# A helical minibinder against sirohydrochlorin cobaltochelatase

The starting design was a 72-residue minibinder of three helices, set against a bacterial sirohydrochlorin cobaltochelatase.

Target sequence: MDDAANHSPDRAGLILLAHGSRDPLWRQPIEAVHQLVQAMQPGLPCMCAYLDACAPDLPAAAQSLIAQGVKHLIVLPLFLGTGKHAREDIPRLLDELRRQHPGCQFDLQTAAGENPRVTSLLAQLAIEAAAGTEALKHTDFK

Starting binder: SMSPEERLAVYRALAKDGSLSEQVEAFLMASQLSQELMDEGHDEYEELIEEADQIMWMALWRAAQAMEENNQ

Backbone model:
């Protein structure tokens, strides 16, 4: 009881897991998600991690957050189109991380593209883009 | 006919530098190509599927920015 007041409660940390790119431009959509998470939840430890092509990778991001005192790592794959790598490589990487860090829980979330709320958002954006394009060409703005 | 690699190169350019309508097109076409490649199931397509994912993210992010600018 009293020791909990002397130590921060088990802190969740968030890893936004994506495919990397050597070209920083192509990481910007992922970094934008990261920036929004930090703005909305400033106290939540959060990092991007990349499966390939750039740093940090998943093990390095996990080690960094654990060094900050995170005991529960939530891994959210930011994939819209998911191939075999996401289905096979991530669980293997997480099993190894669990062995290396037995004091930390690792919780793999469903990929963003499989979340019904993301599907609804993408449908809404597609409809708005089509309507906006038609509205700009056919509008009677005075 | 265009190979998957040639198709992705077109969608990549549209996602990065296209108009709003071209960015929506790039998103939809990359998504369609990714599904075609997953349905074929060949391991050598995995890098192309990953690239399609990045194109979809870029196209979505750019299109959303363009729509915000038009609504202001």
């Amino acid at each position: 009881m009293d020791d909990a007041a002397n130590h921060s409660p088990d802190r969740a940390g968030l890893i936004l897991l994506a495919h990397g790119s050597r070209d920083p431009l192509w990481r910007q959509p992922i970094e934008a998600v990261h920036q929004l998470v930090q703005a909305m939840q400033p106290g939540l430890p959060c990092m991007c991690a990349y499966l390939d092509a750039c740093a940090p990778d998943l093990p390095a991001a996990a080690q960094s957050l654990i060094a900050q005192g995170v005991k529960h790592l939530i891994v959210l794959p930011l994939f819209l189109g998911t191939g075999k790598h996401a289905r096979e490589d991530i669980p293997r990487l997480l099993d190894e991380l669990r062995r290396q860090h037995p004091g930390c829980q690792f919780d793999l979330q469903t990929a963003a593209g499989e979340n019904p709320r993301v599907t609804s958002l993408l449908a809404q954006l597609a409809i708005e883009a089509a309507a906006g394009t038609e509205a700009l060409k056919h509008t009677d703005f005075k | 006919s265009m190979s998957p690699e040639e198709r992705l190169a077109v969608y990549r350019a549209l996602a990065k530098d296209g108009s709003l309508s071209e960015q929506v097109e790039a998103f939809l076409m990359a998504s369609q190509l990714s599904q075609e490649l997953m349905d074929e199931g060949h391991d050598e397509y995995e890098e192309l599927i990953e690239e399609a994912d990045q194109i979809m993210w870029m196209a979505l992010w750019r299109a959303a920015q363009a729509m915000e600018e038009n609504n202001q």

All structures and the effects of all replacements were computed rather than measured.

The binder's third helix made most of the contacts, lying across the target loops around His19 and Leu80 and reaching the target helix that carries Pro29. Its first helix touched target Leu25 and Trp26, and its second met target Leu80, Leu122 and Ala129. Each mutant was built on, and compared with, the best design so far, called the incumbent.

## The third helix and its neighbours

The first mutant changed tryptophan 57 to methionine and methionine 58 to tryptophan, which was predicted to leave the binder holding less tightly. Binder Trp57 had nestled among target Pro29, Ile30, Val33, Leu78 and Leu80 and hydrogen-bonded to the Leu78 backbone. Binder Met58 had rested on target Leu25, Trp26 and Pro29. The mutant could not be placed reliably, suggesting that these hydrophobic neighbours were not interchangeable.

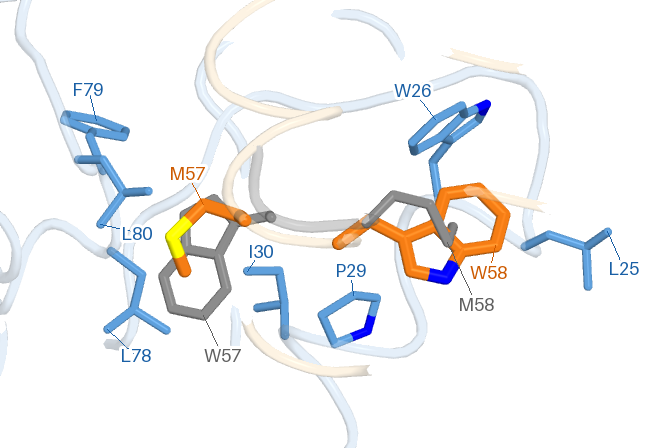
Tryptophan 57 to methionine and methionine 58 to tryptophan, with old side chains gray, new ones orange, and target residues including Trp26, Pro29 and Leu78 blue. These views use one predicted model apiece and draw its polar contacts as dashes; only those that persist from model to model count as bonds in the text.

With glutamate 50 to alanine and tryptophan 61 to tyrosine, the binder performed better than the incumbent in the prediction. Binder Ala50 still touched target His19 but no longer put a negative charge near target Asp52, while binder Tyr61 kept the contacts with target Gln28, Pro29 and Ala32. Binder Asp43 gained a hydrogen bond to target His85, and binder Ile49 reached target Gly83. Relief of charge repulsion was a plausible cause, although neither replacement was tested alone. Both were carried forward.

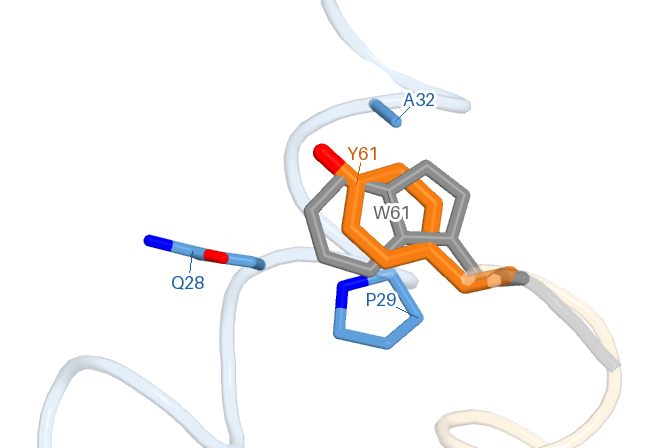
Tryptophan 61 to tyrosine beside target Gln28, Pro29 and Ala32.

After glutamate 46 to arginine and aspartate 53 to tyrosine, modelled binding moved sharply downward. Both acids had hydrogen-bonded to target backbone, binder Glu46 at Lys84 and His85, and binder Asp53 at Leu80 and Gly81. No dependable complex emerged. Carboxylates readily accept hydrogen bonds from backbone amides, a role that arginine and a bulky phenol probably could not fill.

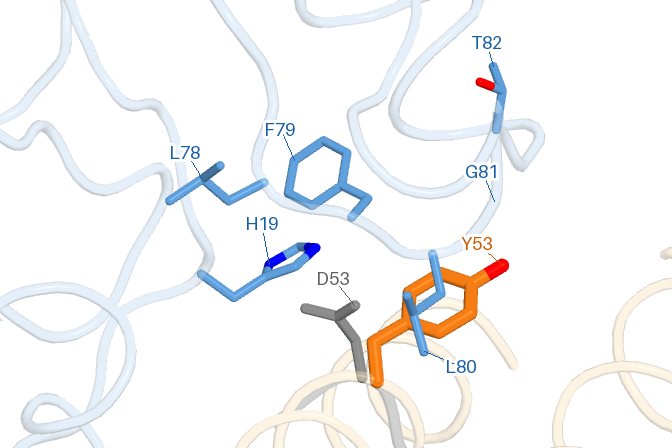
Aspartate 53 to tyrosine beside target His19, Phe79, Leu80 and Gly81.

For phenylalanine 27 to histidine with methionine 58 to valine, the computed verdict was much weakened binding. Binder Phe27 had leaned on target Leu122, and binder Met58 on target Leu25, Trp26 and Pro29. The mutant's position was uncertain, but histidine is more polar and valine shorter, so either could have spoiled a hydrophobic contact.

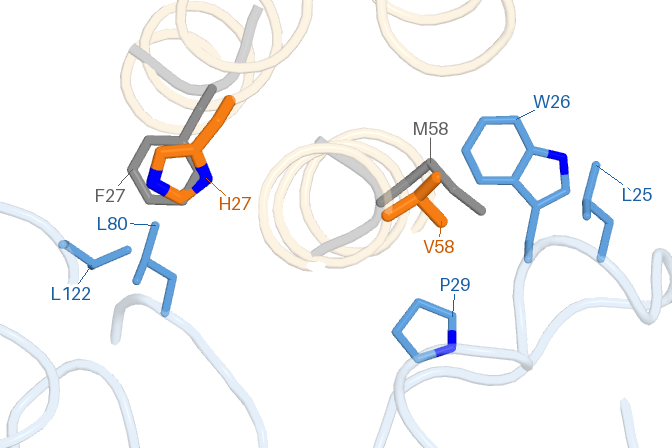
Methionine 58 to valine and phenylalanine 27 to histidine, with target Trp26, Pro29 and Leu122.

Changing glutamine 54 to threonine and tryptophan 57 to isoleucine brought a predicted loss in complex formation. Binder Thr54 touched target Trp26, giving up glutamine's hydrogen bonds to the backbone of target His19 and Gly20. Binder Ile57 kept target Pro29, Ile30 and Leu80 but lost Val33 and Leu78, including the backbone bond. The smaller side chains apparently lacked the reach of the originals.

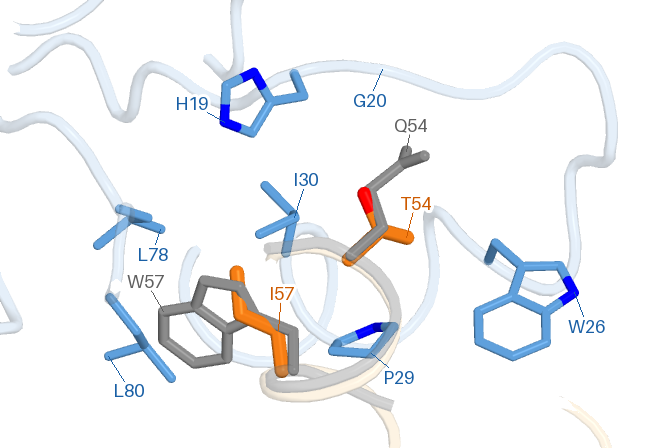
Tryptophan 57 to isoleucine and glutamine 54 to threonine, with target His19, Trp26, Pro29 and Leu78.

## The flanks of the interface

Valine 10 to isoleucine with leucine 28 to phenylalanine was expected to leave the binder holding more tightly. Binder position 10 had no lasting target contact before or after, whereas Phe28 reached target Ala126, which leucine had not. Binder Phe27 gained target Leu80, and binder Asp43 formed a salt bridge with target Lys84, although binder Leu60 left target Leu125. The ring may have extended the hydrophobic face, but an effect of Ile10 within the binder could not be excluded. Both replacements were kept.

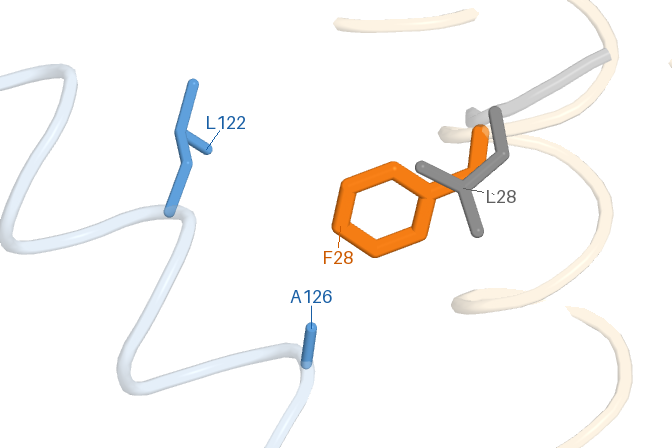
Leucine 28 to phenylalanine near target Leu122 and Ala126.

The mutant with glycine 41 to glutamine and aspartate 43 to threonine performed worse than the incumbent in the model. Binder Gln41, in a loop, only grazed target Lys84, and binder Thr43 lost aspartate's links to target Lys84 and His85. Binder Glu46 also lost its backbone hydrogen bonds and lay near the like charge of target Asp89. The polar network at this edge seemed to have loosened.

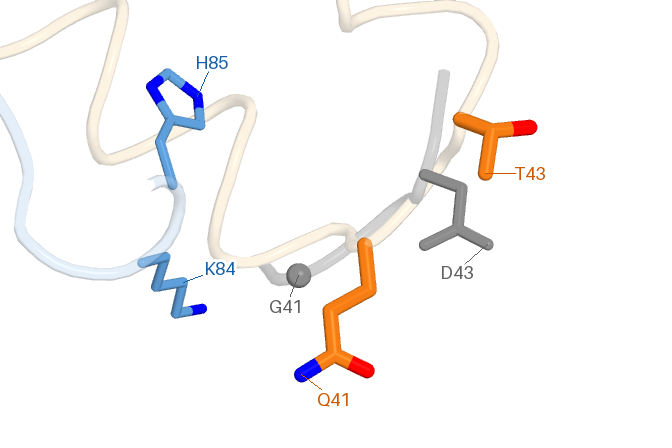
Aspartate 43 to threonine and glycine 41 to glutamine near target Lys84 and His85.

Following glutamate 46 to isoleucine and alanine 50 to arginine, predicted binding fell steeply. Binder Arg50 formed a salt bridge with target Asp52, but binder Ile46 lost glutamate's hold on target Gly83, Lys84 and His85, and the salt bridge from binder Asp43 disappeared. An attractive new charge pair was evidently not enough to offset the other changes.

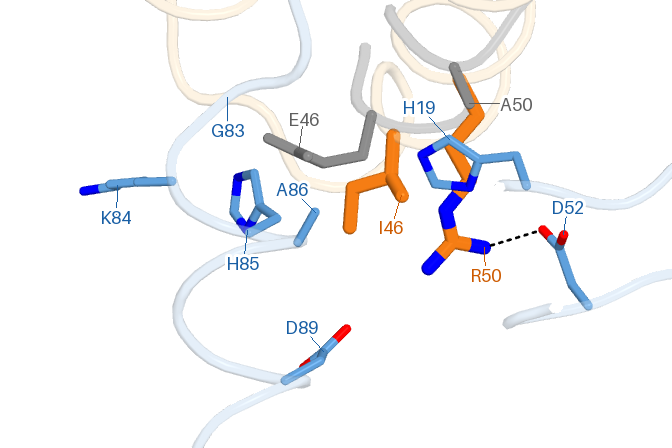
Glutamate 46 to isoleucine and alanine 50 to arginine, with target His19, Asp52, Lys84 and His85.

## The central patch and the second helix

For tryptophan 57 to phenylalanine with tyrosine 61 to glutamine, the prediction was greatly weakened binding. No trustworthy placement was found. Phenylalanine lacks the ring NH that binder Trp57 offered to the backbone of target Leu78, and glutamine lacks the flat ring that binder Tyr61 laid on target Gln28, Pro29 and Ala32. Either loss could have mattered.

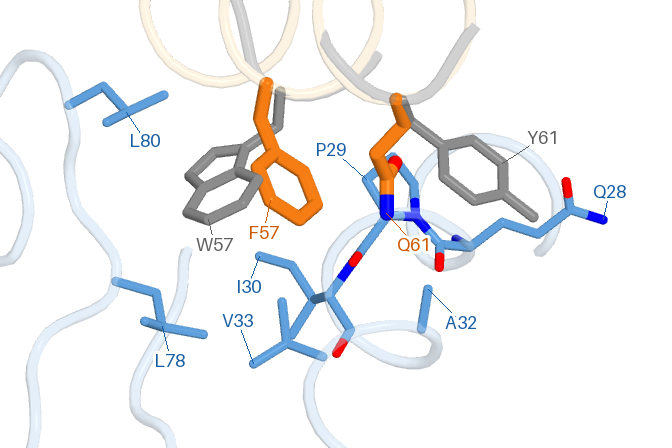
Tryptophan 57 to phenylalanine and tyrosine 61 to glutamine, overlaid on the earlier design's pose near target Pro29, Ala32 and Leu78.

The computed consequence of valine 24 to alanine and serine 34 to phenylalanine was a loss in binding. On the binder's second helix, Ala24 still touched target Ala129, and Phe34 covered target Gly81 and Thr82, where serine had only brushed Gly81. Binder Met38 and Ile55 also gained contacts, but binder Asp43 and Glu46 lost their polar bonds to target Lys84. The extra packing may have come at that loop's expense.

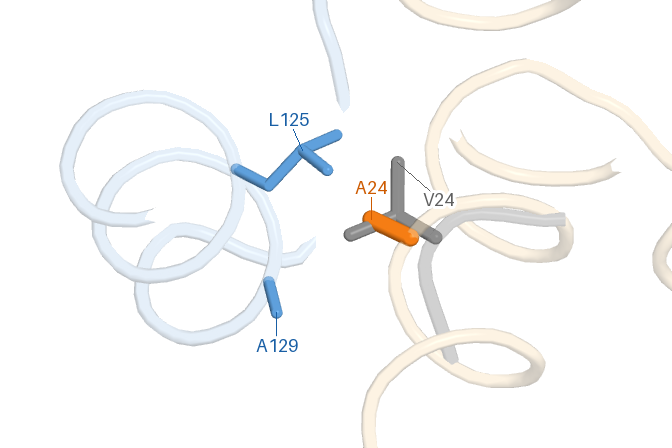
Valine 24 to alanine near target Leu125 and Ala129.

Together, glutamate 25 to alanine, serine 31 to glutamate, aspartate 39 to glutamate and glutamine 54 to leucine were predicted to tighten binding. Binder Leu54 lay against target His19 and Gly20, trading a backbone hydrogen bond for nonpolar packing. Binder Glu31 skimmed target Leu80, Gly81 and Thr82, while binder positions 25 and 39 made no lasting contact. Binder Glu46 lost its contacts with target Gly83 and His85, so the contacts did not clearly explain the gain. All four replacements entered the incumbent.

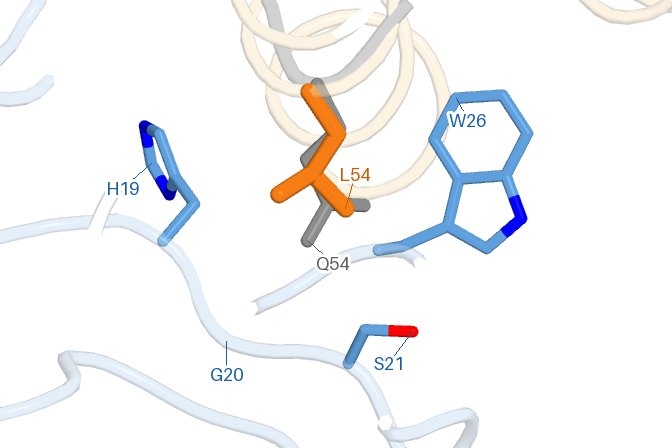
Glutamine 54 to leucine beside target His19, Gly20, Ser21 and Trp26.

The mutant carrying lysine 16 to glutamate, serine 21 to arginine, tryptophan 57 to phenylalanine and tyrosine 61 to lysine performed far worse in the prediction. Binder Lys16 had lain on target Leu25 and Trp26, binder Ser21 had scarcely reached target Ala129, and both aromatic residues had met the target around Pro29. Without a reliable complex the cause stayed open, though the loss of Trp57 was again a suspect.

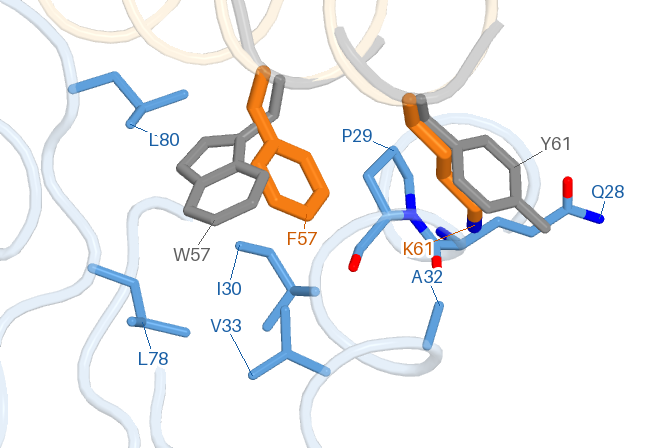
Tryptophan 57 to phenylalanine and tyrosine 61 to lysine, overlaid on the earlier design's pose near target Pro29, Ala32 and Leu78.

## Around the target's His19 loop

With aspartate 53 to leucine, leucine 54 to methionine, methionine 56 to phenylalanine and tryptophan 57 to phenylalanine, modelled binding dropped far below the incumbent's. The original residues had gripped the target loops around His19 and Leu80, and the mutant found no convincing fit. None of the new side chains could reproduce the hydrogen bonds of binder Asp53 and Trp57, which probably left target backbone groups without partners.

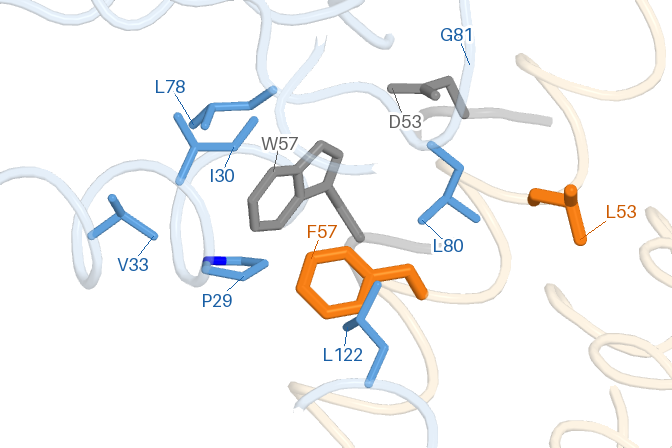
Tryptophan 57 to phenylalanine and aspartate 53 to leucine, with target Pro29, Leu78, Leu80 and Gly81.

For alanine 50 to serine with methionine 58 to phenylalanine, the computed verdict was much weaker binding. Binder Ser50 added a hydrogen bond to target His19, and binder Phe58 retained methionine's partners, target Leu25, Trp26 and Pro29, although binder Lys16 lost target Trp26. These contacts did not explain so large a drop; perhaps the rigid ring fitted less well than flexible methionine.

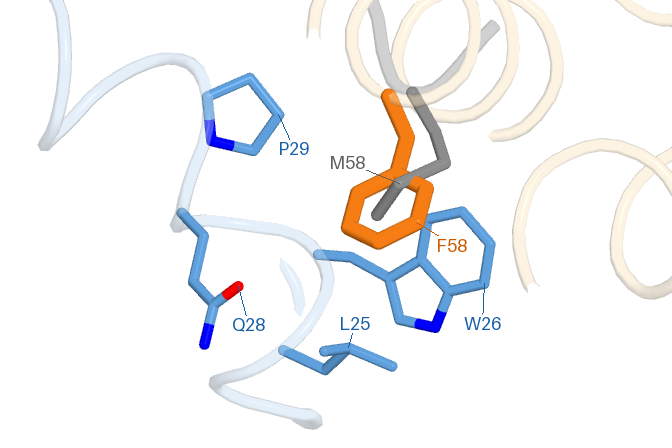
Methionine 58 to phenylalanine beside target Leu25, Trp26, Gln28 and Pro29.

Lysine 16 to arginine, phenylalanine 28 to valine, aspartate 53 to leucine and leucine 54 to isoleucine brought a large predicted loss in complex formation. The mutant's placement was unresolved. Leucine could not replace the hydrogen bonds from binder Asp53 to target Leu80 and Gly81, and valine was probably too short to reach target Leu122 and Ala126 as binder Phe28 had.

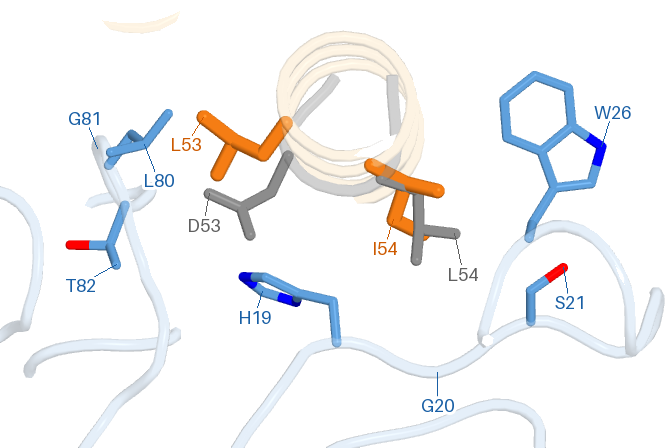
Aspartate 53 to leucine and leucine 54 to isoleucine, with target His19, Gly20, Leu80 and Gly81.

Leucine 20 to histidine, phenylalanine 27 to tryptophan, leucine 54 to glutamine and tyrosine 61 to tryptophan were expected to leave the binder holding far less tightly. No reliable arrangement emerged. Binder Gln54 and Trp61 had both been accommodated in the starting design, so suspicion fell on the other two. Tryptophan may have crowded target Leu80 and Leu122, where binder Phe27 had fitted, whereas binder Leu20 had only brushed target Glu128.

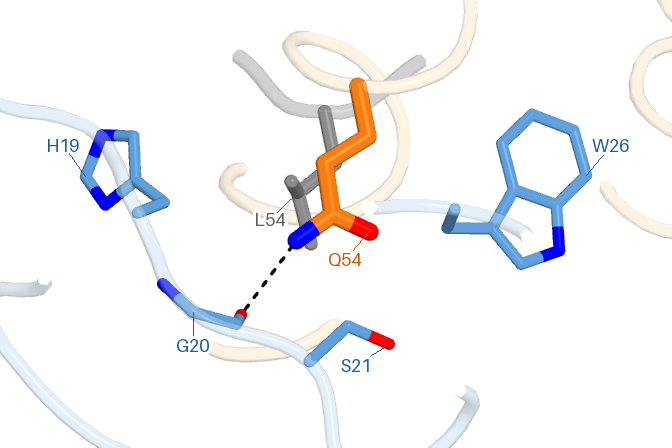
Leucine 54 to glutamine beside target His19, Gly20, Ser21 and Trp26.

## The whole interface

The best design was the incumbent carrying Ile10, Ala25, Phe28, Glu31, Glu39, Ala50, Leu54 and Tyr61. It was predicted to bind far better than the start, with a confidently modelled interface.

Final binder: SMSPEERLAIYRALAKDGSLSEQVAAFFMAEQLSQELMEEGHDEYEELIAEADLIMWMALYRAAQAMEENNQ

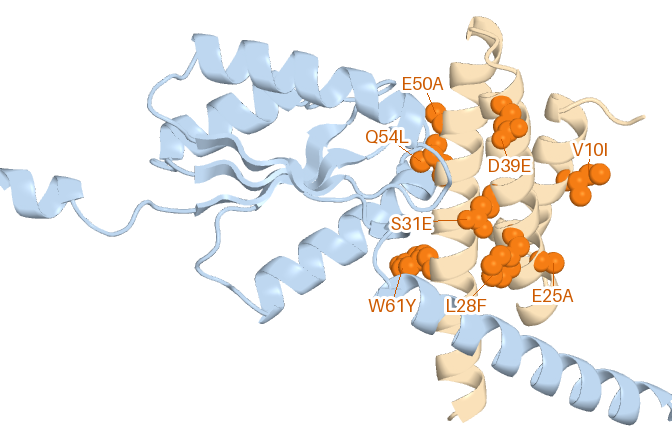
The final complex, with the target pale blue, the binder pale orange and side chains that differ from the start as orange spheres.

The predictions favored a binder centred on Trp57 and Asp53, which combined packing with hydrogen bonds to the target backbone at Leu78, Leu80 and Gly81, and on flexible Met58 against target Leu25, Trp26 and Pro29. Every mutant that altered one of these three fared worse, although none was changed alone.

Around that centre, they favored small, neutral Ala50 near target Asp52, nonpolar Leu54 on target His19 and Gly20, aromatic Tyr61 on target Pro29 and Ala32, and phenylalanines at binder positions 27 and 28 facing target Leu122. Designs keeping acids at binder positions 43 and 46 were also preferred, though those contacts shifted between designs. The changes to avoid, as modelled, were shrinking or swapping the central hydrophobic side chains, removing the backbone bonds of Asp53 and Trp57, and adding bulk or a salt bridge while giving up established contacts.